The target is a DUF4326 domain-containing protein from Actinomycetes, possibly one domain of it: MRTTVIDLHGRRDHPAYDPALNPNVIYIGRYQGWGAGRILLGHPLGNPFSVKRFGLYESLVKYADWLFSDAERVVLARSLRGKTLGCWCLDTRPACHGLIVAAVADDDLGRIAAVLELALEARP

The starting binder is a nanobody, numbered sequentially rather than by an antibody scheme: QVQLQESGGGLVQAGGSLRLSCAASGSNFSRSIMGWYRQAPGKQREFVAISFIGGSVYAGSVKGRFTISRDNAKNTVYLQMNSLEPEDTAVYYCNVRRRRRQYWGQGTQVTVSA

Computed backbone of the complex, before any changes:
């Protein structure tokens, strides 16, 4: 079963989503807080390397290094096989950390090369 | 007309080392993603390692034993293989990705005897 990534922007299944509405979607991003107590807990595999700070390519390079530096993170990524991973990235960007997680989950690490190539080609 | 030429394969005893080289010609690949894949008889080609600007990724079965490196001046990628095991026996292929195209070498045989 293939692991997929979807963009959560503009979906009826808002980021603070009720699991009953989206039982197969795992939020893979960082902690989000909105006013009035609305919270979306971050996933342990959320990307700690801000695209705004580093740019897309460098962010994803740092992410891949970070992911593989800890065997527990690789095990966690593999546990997500067959899930749909939700994030904020793909509305405006050609690649995101979720695609790296999906490649690890499916044990198809060659896909990381494709993800990084997309990020590299998007550099200004 | 991109050309990739692998070399450095051969027969080695378990526990030994080999260094594979892949020289690329016909374009400059210094900013490309370069890597190694392998195929044992009767099996699908499998990922070994990739090198990119800023880092590298390894298959779990080779991490800690294999090291990918590159020499951009020579347009060449290397795979240093240490602590070789019989299950590493395969044809090893160089791969380069550029502008959404992939290029493959002809392969070099690595045979690890017990």
């Amino acid at each position: 079963m293939r692991t997929t990534v979807i963009d959560l922007h503009g979906r009826r299944d808002h980021p603070a989503y009720d699991p009953a509405l989206n039982p197969n979607v795992i939020y893979i991003g960082r902690y989000q807080g909105w006013g009035a107590g609305r919270i979306l807990l971050g996933h342990p595999l959320g990307n700690p390397f801000s695209v705004k700070r580093f740019g897309l390519y460098e962010s994803l390079v740092k992410y891949a290094d970070w992911l593989f530096s800890d065997a527990e993170r690789v095990v966690l990524a593999r546990s997500l096989r067959g899930k749909t991973l939700g994030c904020w990235c793909l509305d405006t960007r050609p690649a995101c950390h979720g695609l790296i997680v999906a490649a690890v989950a499916d044990d198809d690490l060659g896909r990381i090369a494709a993800v990084l190539e997309l990020a590299l080609e998007a550099r200004p | 007309q991109v050309q990739l030429q692998e070399s450095g394969g051969g027969l080695v005893q378990a526990g030994g080392s080999l260094r594979l080289s892949c020289a690329a010609s016909g374009s400059n690949f210094s900013r490309s993603i370069m890597g190694w894949y392998r195929q044992a008889p009767g099996k699908q080609r499998e990922f070994v390692a990739i090198s990119f600007i800023g880092g590298s990724v390894y298959a779990g079965s080779v991490k800690g034993r294999f090291t990918i490196s590159r020499d951009n001046a020579k347009n060449t990628v290397y795979l240093q293989m240490n602590s070789l095991e019989p299950e590493d026996t395969a044809v090893y292929y160089c791969n380069v990705r550029r502008r959404r195209r992939q290029y493959w070498g002809q392969g070099t045989q690595v045979t690890v005897s017990a």

The site is mostly helical, spanning target Y57 to S69 and L109 to E121. It offers hydrophobic side chains such as V61, F68, I112 and L116, along with the acidic E117 and E121. The nanobody approaches with its three CDR loops and part of its framework. All structures and binding effects here are computed estimates, and none has been tested by experiment.

What happens with I50L/G54D/Y58G/R100W? In CDR2, I50 rests against target I112 and A113, while G54 and Y58 graze target V61 and L109, respectively. R100, in CDR3, makes backbone hydrogen bonds to target E117 and E121 and a salt bridge with the latter.

Result: Predicted affinity is far lower, and the variant has no reliable pose. Tryptophan cannot keep the salt bridge, though any of the four replacements could be responsible.

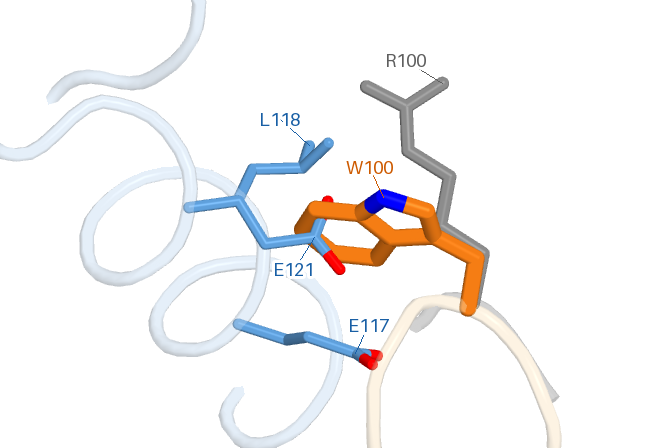
R100W overlaid on the earlier pose near target E117, L118 and E121, with the old side chain gray, the new one orange and the target's residues blue. The close-ups each come from a single predicted structure, whose polar contacts are dashed; the text counts only contacts that most of the models share.

How does F52W/Y58W compare with the starting design? Both positions are in CDR2, where F52 packs against target V61 and L116 and Y58 only brushes target L109.

Result: The variant is inferior by the score, with its placement uncertain. A double ring may fit poorly between V61 and L116, but its effect cannot be separated from that of Y58W.

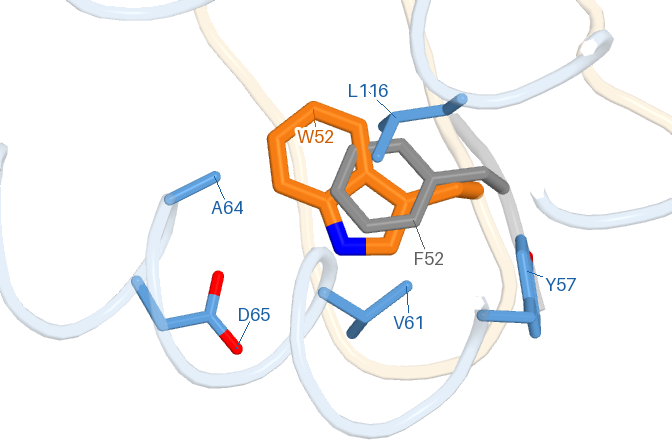
F52W with target Y57, V61 and L116.

What does S56R do on its own? This CDR2 serine has no lasting contact with the target.

Result: It is expected to hurt greatly, leaving no dependable binding geometry. There is no lost contact to explain this. Perhaps a long, charged side chain disturbs the loop that carries the neighboring contacts.

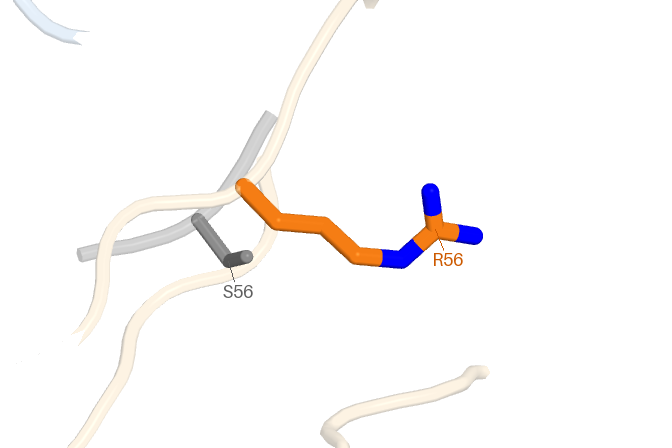
S56R, with no target residue close enough to be drawn.

How does R31K/F52W/A59S/R97S fare? R31, in CDR1, lies near the like-charged target R123. F52 meets target V61 and L116, and A59 skims target L109. R97, in CDR3, lies across target A113 and A114 and forms a salt bridge with E117.

Result: The modelled interface deteriorates sharply, and no pose is convincing. Lysine retains the positive charge near R123, while serine at 97 gives up both reach and charge. That loss is one plausible cause among several.

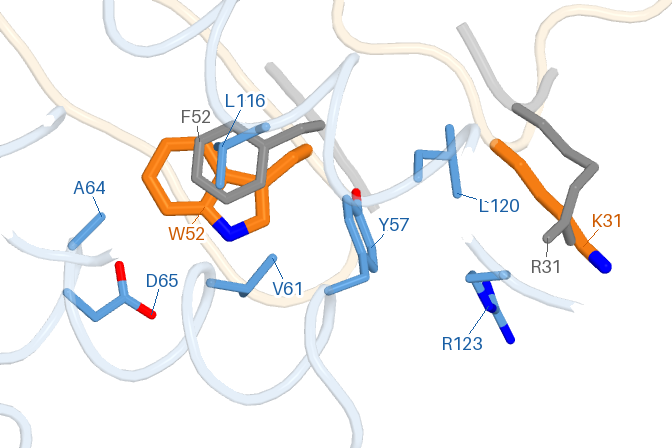
F52W and R31K with target V61, L116, L120 and R123.

What follows from F52Y, which adds a hydroxyl to the ring that sits against target V61 and L116?

Result: Predicted affinity is much higher, and this becomes the working design. Y52 touches the same two residues, so the contacts do not explain the gain. The hydroxyl may suit a partly exposed edge while the ring preserves the packing.

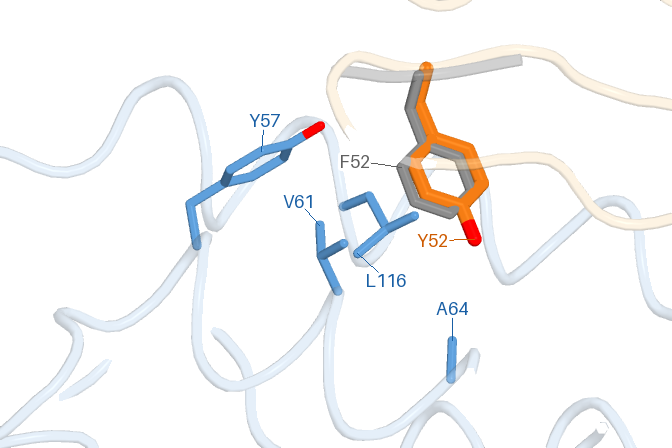
F52Y with target Y57, V61, A64 and L116.

What is the effect of G55Y/V57I, both in CDR2? G55 makes no steady contact, and V57 now packs against target F68 and L109.

Result: The pair is expected to hurt badly, and the binder finds no settled position. Both replacements add bulk, which the loop may be unable to accommodate alongside its present neighbors.

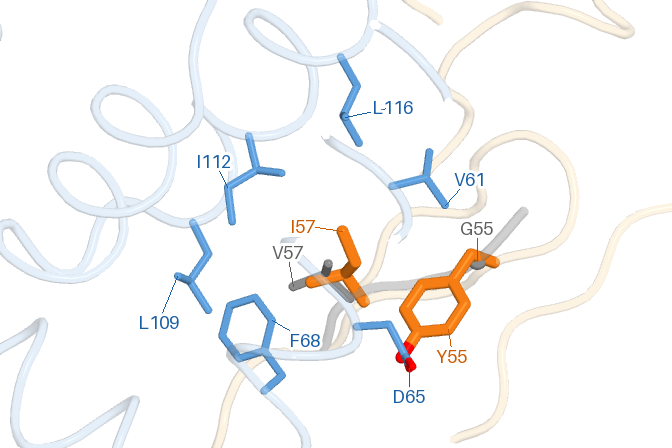
V57I and G55Y overlaid on the earlier pose near target V61, D65, F68 and L109.

And if the pair is V57I/Q102E? V57 leans on target F68 and L109, whereas Q102, in CDR3, has no persistent partner.

Result: This variant is far inferior by the score. I57 packs against target F68 and I112, E102 has no steady contact, and framework Y37 gains one with target G110. These contacts offer no clear explanation, although an added negative charge may be unwelcome opposite an acidic helix.

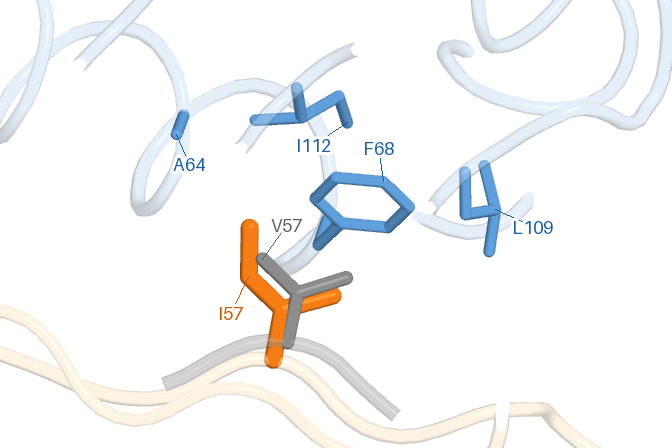
V57I with target F68, L109 and I112.

What does G55Y do alone, replacing a glycine that has no regular contact with the target?

Result: Predicted affinity falls steeply, with no trustworthy pose. In this version of CDR2, a ring at 55 may compete for space near target V61, where binder Y52 already sits.

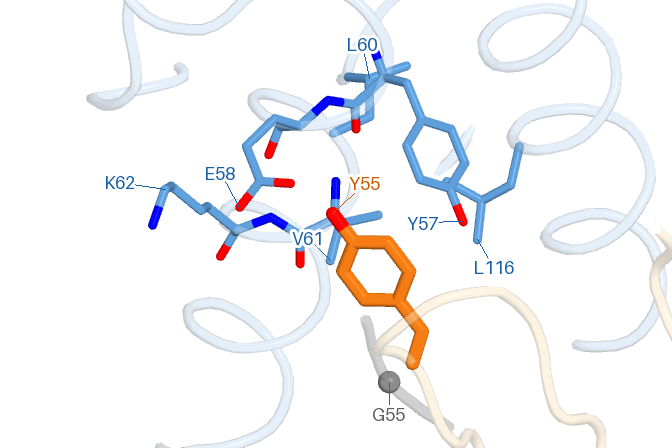
G55Y overlaid on the earlier pose near target Y57, E58 and V61.

Where does R31F/Y52N/V57I/Y58S lead? R31 and Y58 lightly touch target L120 and L109, respectively. Y52 packs against target V61 and L116, and V57 against target F68 and L109.

Result: The modelled interface deteriorates severely, and its geometry is unresolved. Asparagine removes the ring at 52 with no evident substitute at that patch, though the other replacements may contribute.

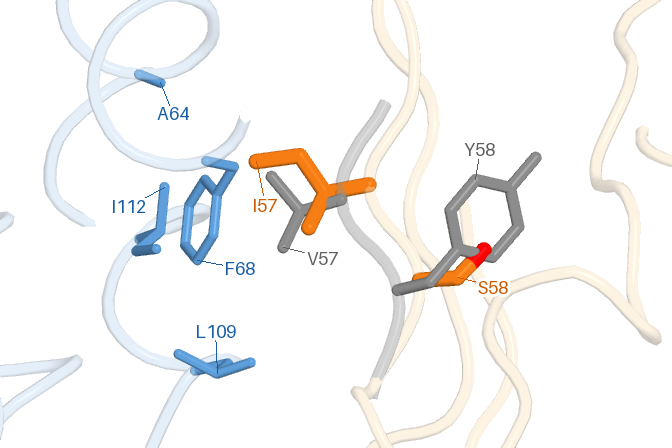
V57I and Y58S overlaid on the earlier pose near target F68, L109 and I112.

How does the target receive I33N/I50T/I53T/R98S? I33, in CDR1, covers target A113, L116 and E117, and I50 meets target I112 and A113. I53 packs against target Y57 and makes a backbone hydrogen bond to it. R98, in CDR3, has a backbone hydrogen bond to target E117.

Result: The combination is expected to hurt greatly and yields no credible pose. Three isoleucines become smaller, polar residues, which probably strips away much of the hydrophobic packing.

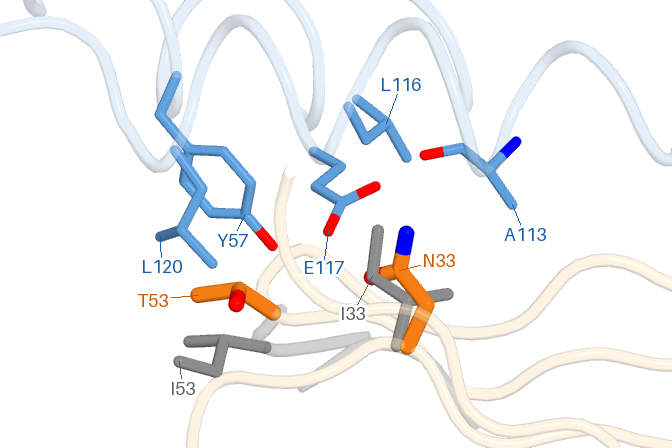
I33N and I53T overlaid on the earlier pose near target Y57, A113, L116 and E117.

What comes of V57I/Y58R? V57 contacts target F68 and L109, and its neighbor Y58 only just reaches L109.

Result: The variant is superior by the score and becomes the working design. I57 packs against target F68 and I112, while R58 still only grazes L109. Binder R31 gains packing on target L120, but I50 loses its packing on target I112 and R99 its backbone hydrogen bond to target E121. Arginine may complement the acidic site, although neither replacement is isolated. Since I57 has the same partners as in V57I/Q102E, suspicion for that earlier drop falls on Q102E.

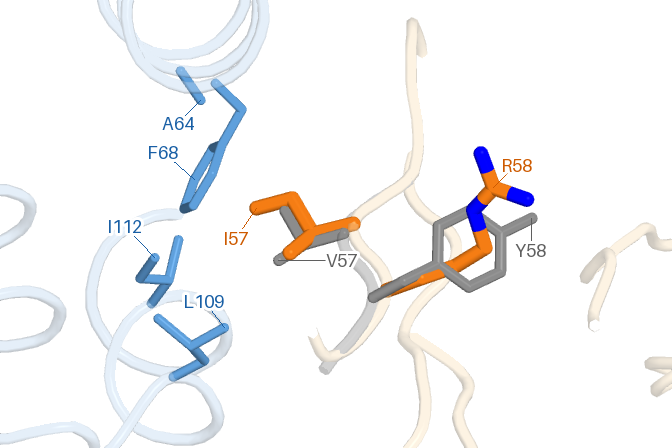
V57I and Y58R with target A64, F68, L109 and I112.

What about I33R/Y52L/G54L/R97W? I33 lies against target A113, L116 and E117. Y52 packs against target V61 and L116, and G54 skims V61. R97 spans target A113 and A114 and pairs with E117.

Result: Predicted affinity is much lower, and the binder cannot be placed with confidence. Likely costs include a charge pushed into hydrophobic packing at 33 and the loss of the salt bridge at 97.

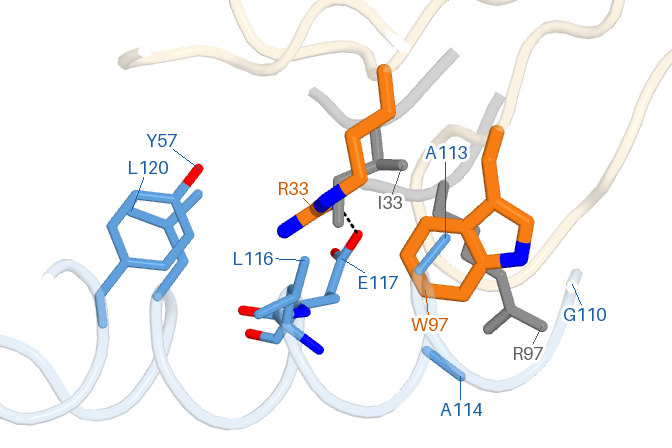
I33R and R97W with target A113, A114, L116 and E117.

How does G55Y behave now that I57 and R58 are present? G55 still has no stable partner on the target.

Result: It is again expected to hurt greatly, with no reliable pose. The changes at 57 and 58 apparently do not make room for this ring.

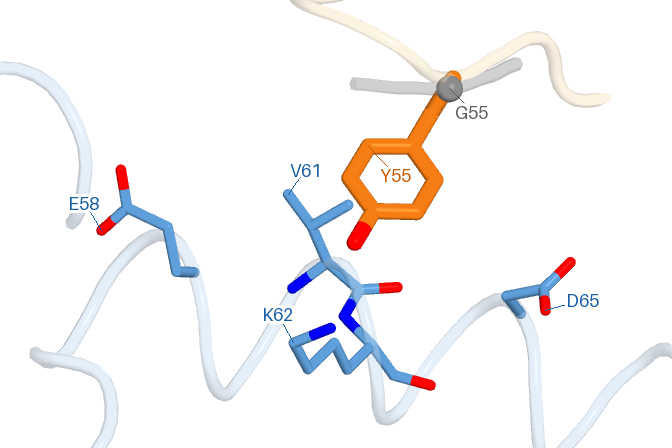
G55Y overlaid on the earlier pose near target E58, V61, K62 and D65.

What does I33L change? It swaps the isoleucine against target A113, L116 and E117 for an isomer of equal size.

Result: The modelled interface deteriorates sharply, leaving the pose in doubt. Both residues are hydrophobic, so shape is the likely issue. Isoleucine branches nearer the backbone and may fit this helix face more closely.

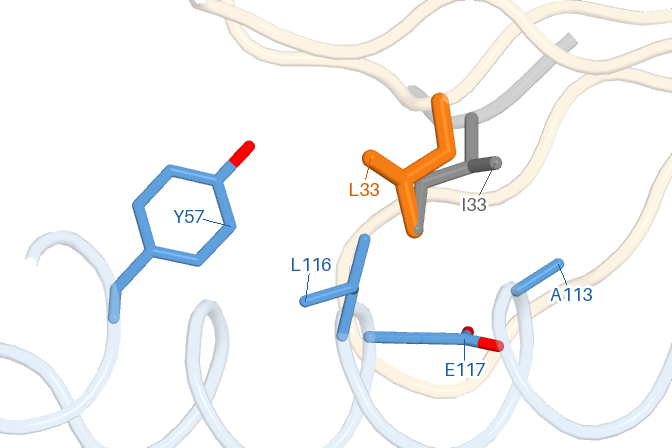
I33L with target A113, L116 and E117.

How does Y52R/G54I/R97G/R100L turn out? Y52 rests on target V61 and L116, with G54 at the edge of V61. R97 packs against target A113 and A114 and forms a salt bridge with E117, to which R100 makes a backbone hydrogen bond.

Result: The variant is far inferior by the score and lacks a well-defined pose. It removes two positive charges from the acidic end of the site and places one against a hydrophobic patch. Either could be costly.

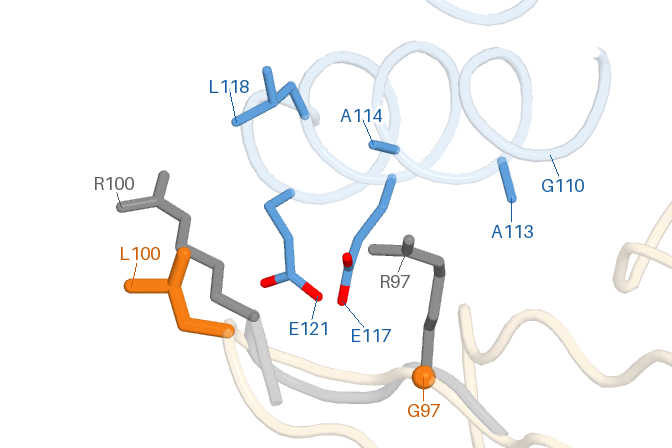
R100L and R97G overlaid on the earlier pose near target A113, A114, E117 and E121.

What happens in CDR3 with R97K/R99F? R97 supplies packing on target A113 and A114 and the salt bridge with E117. R99 only brushes target E117 and E121.

Result: Predicted affinity drops greatly, and no dependable pose emerges. Lysine keeps the charge but lacks arginine's flat, hydrogen-bonding tip, while phenylalanine removes a charge near two glutamates. The blame cannot be divided between them.

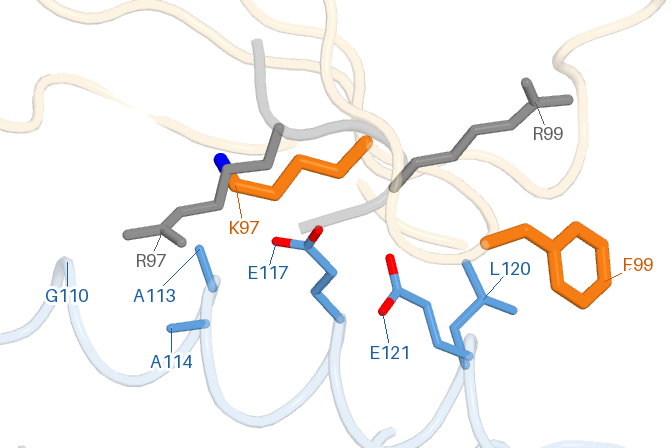
R97K and R99F with target A113, A114, E117 and E121.

What is the outcome of N28D/Y52A/I53V/G55Y? N28, in CDR1, and G55 have no steady contacts. Y52 packs against target V61 and L116, while I53 both packs against target Y57 and makes a backbone hydrogen bond to it.

Result: The modelled interface improves, and this becomes the working design. The pose shifts, with Y55 packing against target Y57, E58 and V61 and A52 only grazing Y57 and V61. V53 keeps the backbone bond and packs against target L120, while D28 has no steady partner.

In the framework, Y37 gains packing on target L109 and a hydrogen bond to its backbone, and F47 moves from target L109 and G110 to F68. Binder R31 no longer lies close to target R123. Shrinking residue 52 may make room for Y55, which would explain why G55Y scores poorly beside Y52, but no variant isolates that pairing.

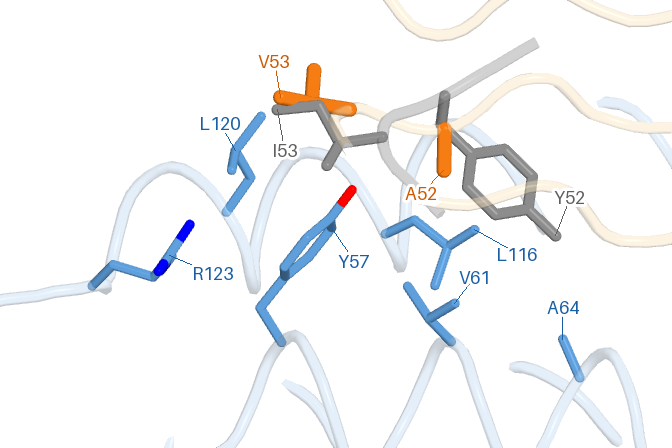
I53V and Y52A with target Y57, V61, L116 and L120.

What does I57K do in this arrangement, where binder I57 packs against target V61, A64 and D65?

Result: It is expected to hurt substantially. The pose shifts again, placing K57 against target F68 and L109. Binder F47 leaves F68 for target L109 and G110, I50 gains target A113, and Y37 loses both contacts with L109. Despite the nearby target D65, lysine forms no salt bridge, suggesting that compact hydrophobic packing matters more here.

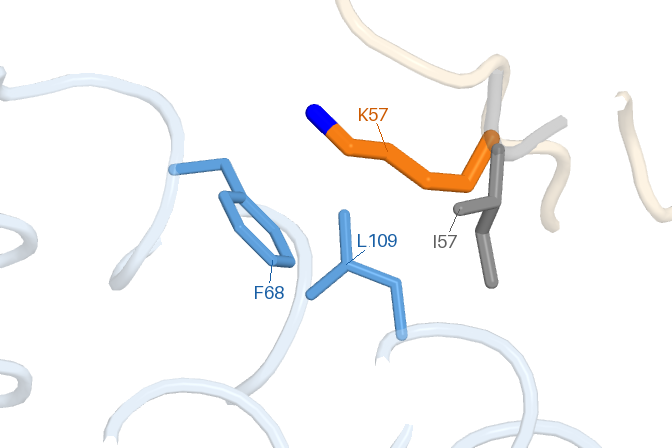
I57K with target F68 and L109, the earlier binder overlaid on the new pose.

How does R58Y/R100G fare? R58 lightly touches target D65. R100 has a backbone hydrogen bond to target E117 and a salt bridge with E121.

Result: Predicted affinity is lower. Y58 grazes target D65 and F68, and framework Q44 gains a hydrogen bond to target D107. G100 keeps the backbone bond but cannot form the salt bridge. That loss is a likely cost, although the charge removed at 58 may also matter.

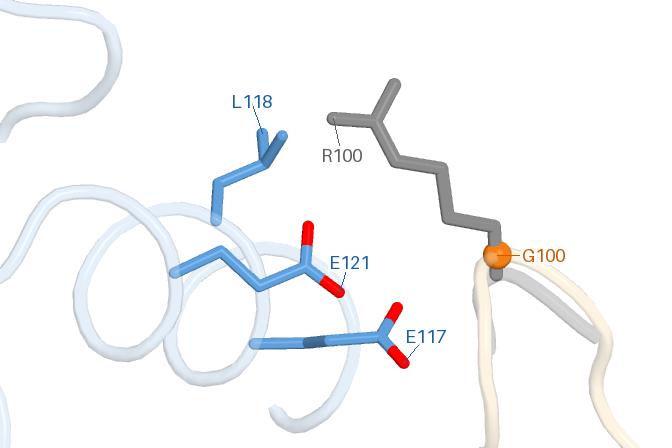
R100G with target E117, L118 and E121.

The best design carries N28D/F52A/I53V/G55Y/V57I/Y58R relative to the start. It is far superior by the score, and its interface is predicted with confidence: QVQLQESGGGLVQAGGSLRLSCAASGSDFSRSIMGWYRQAPGKQREFVAISAVGYSIRAGSVKGRFTISRDNAKNTVYLQMNSLEPEDTAVYYCNVRRRRRQYWGQGTQVTVSA

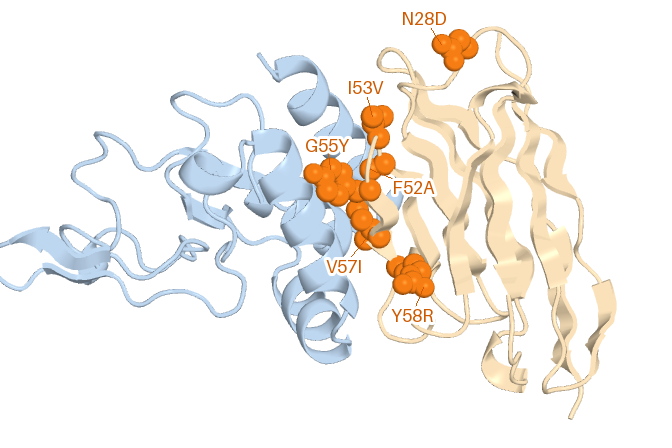
The whole final complex, with the target pale blue, the binder pale orange and side chains that differ from the start shown as orange spheres.

For this target, the predictions favor hydrophobic packing along the helices, bordered by positive charges. Binder 33 favors isoleucine against target A113, L116 and E117, and even leucine is a poor substitute. I50 covers target I112, V53 meets target Y57 and L120, and a branched hydrophobic residue at 57 suits target V61 and A64. One tyrosine near target V61 works in the models, either at 52 or, with alanine at 52 and the accompanying replacements, at 55. Framework Y37 and F47 extend the interface over target L109 and F68.

At the acidic edges, the models favor keeping R97 paired with target E117, R100 with E121 and K63 with D65, although none is tested alone. They argue against tyrosines at both 52 and 55, arginine at 56, lysine at 57, polar replacements across the hydrophobic core and, less certainly, glutamate at 102.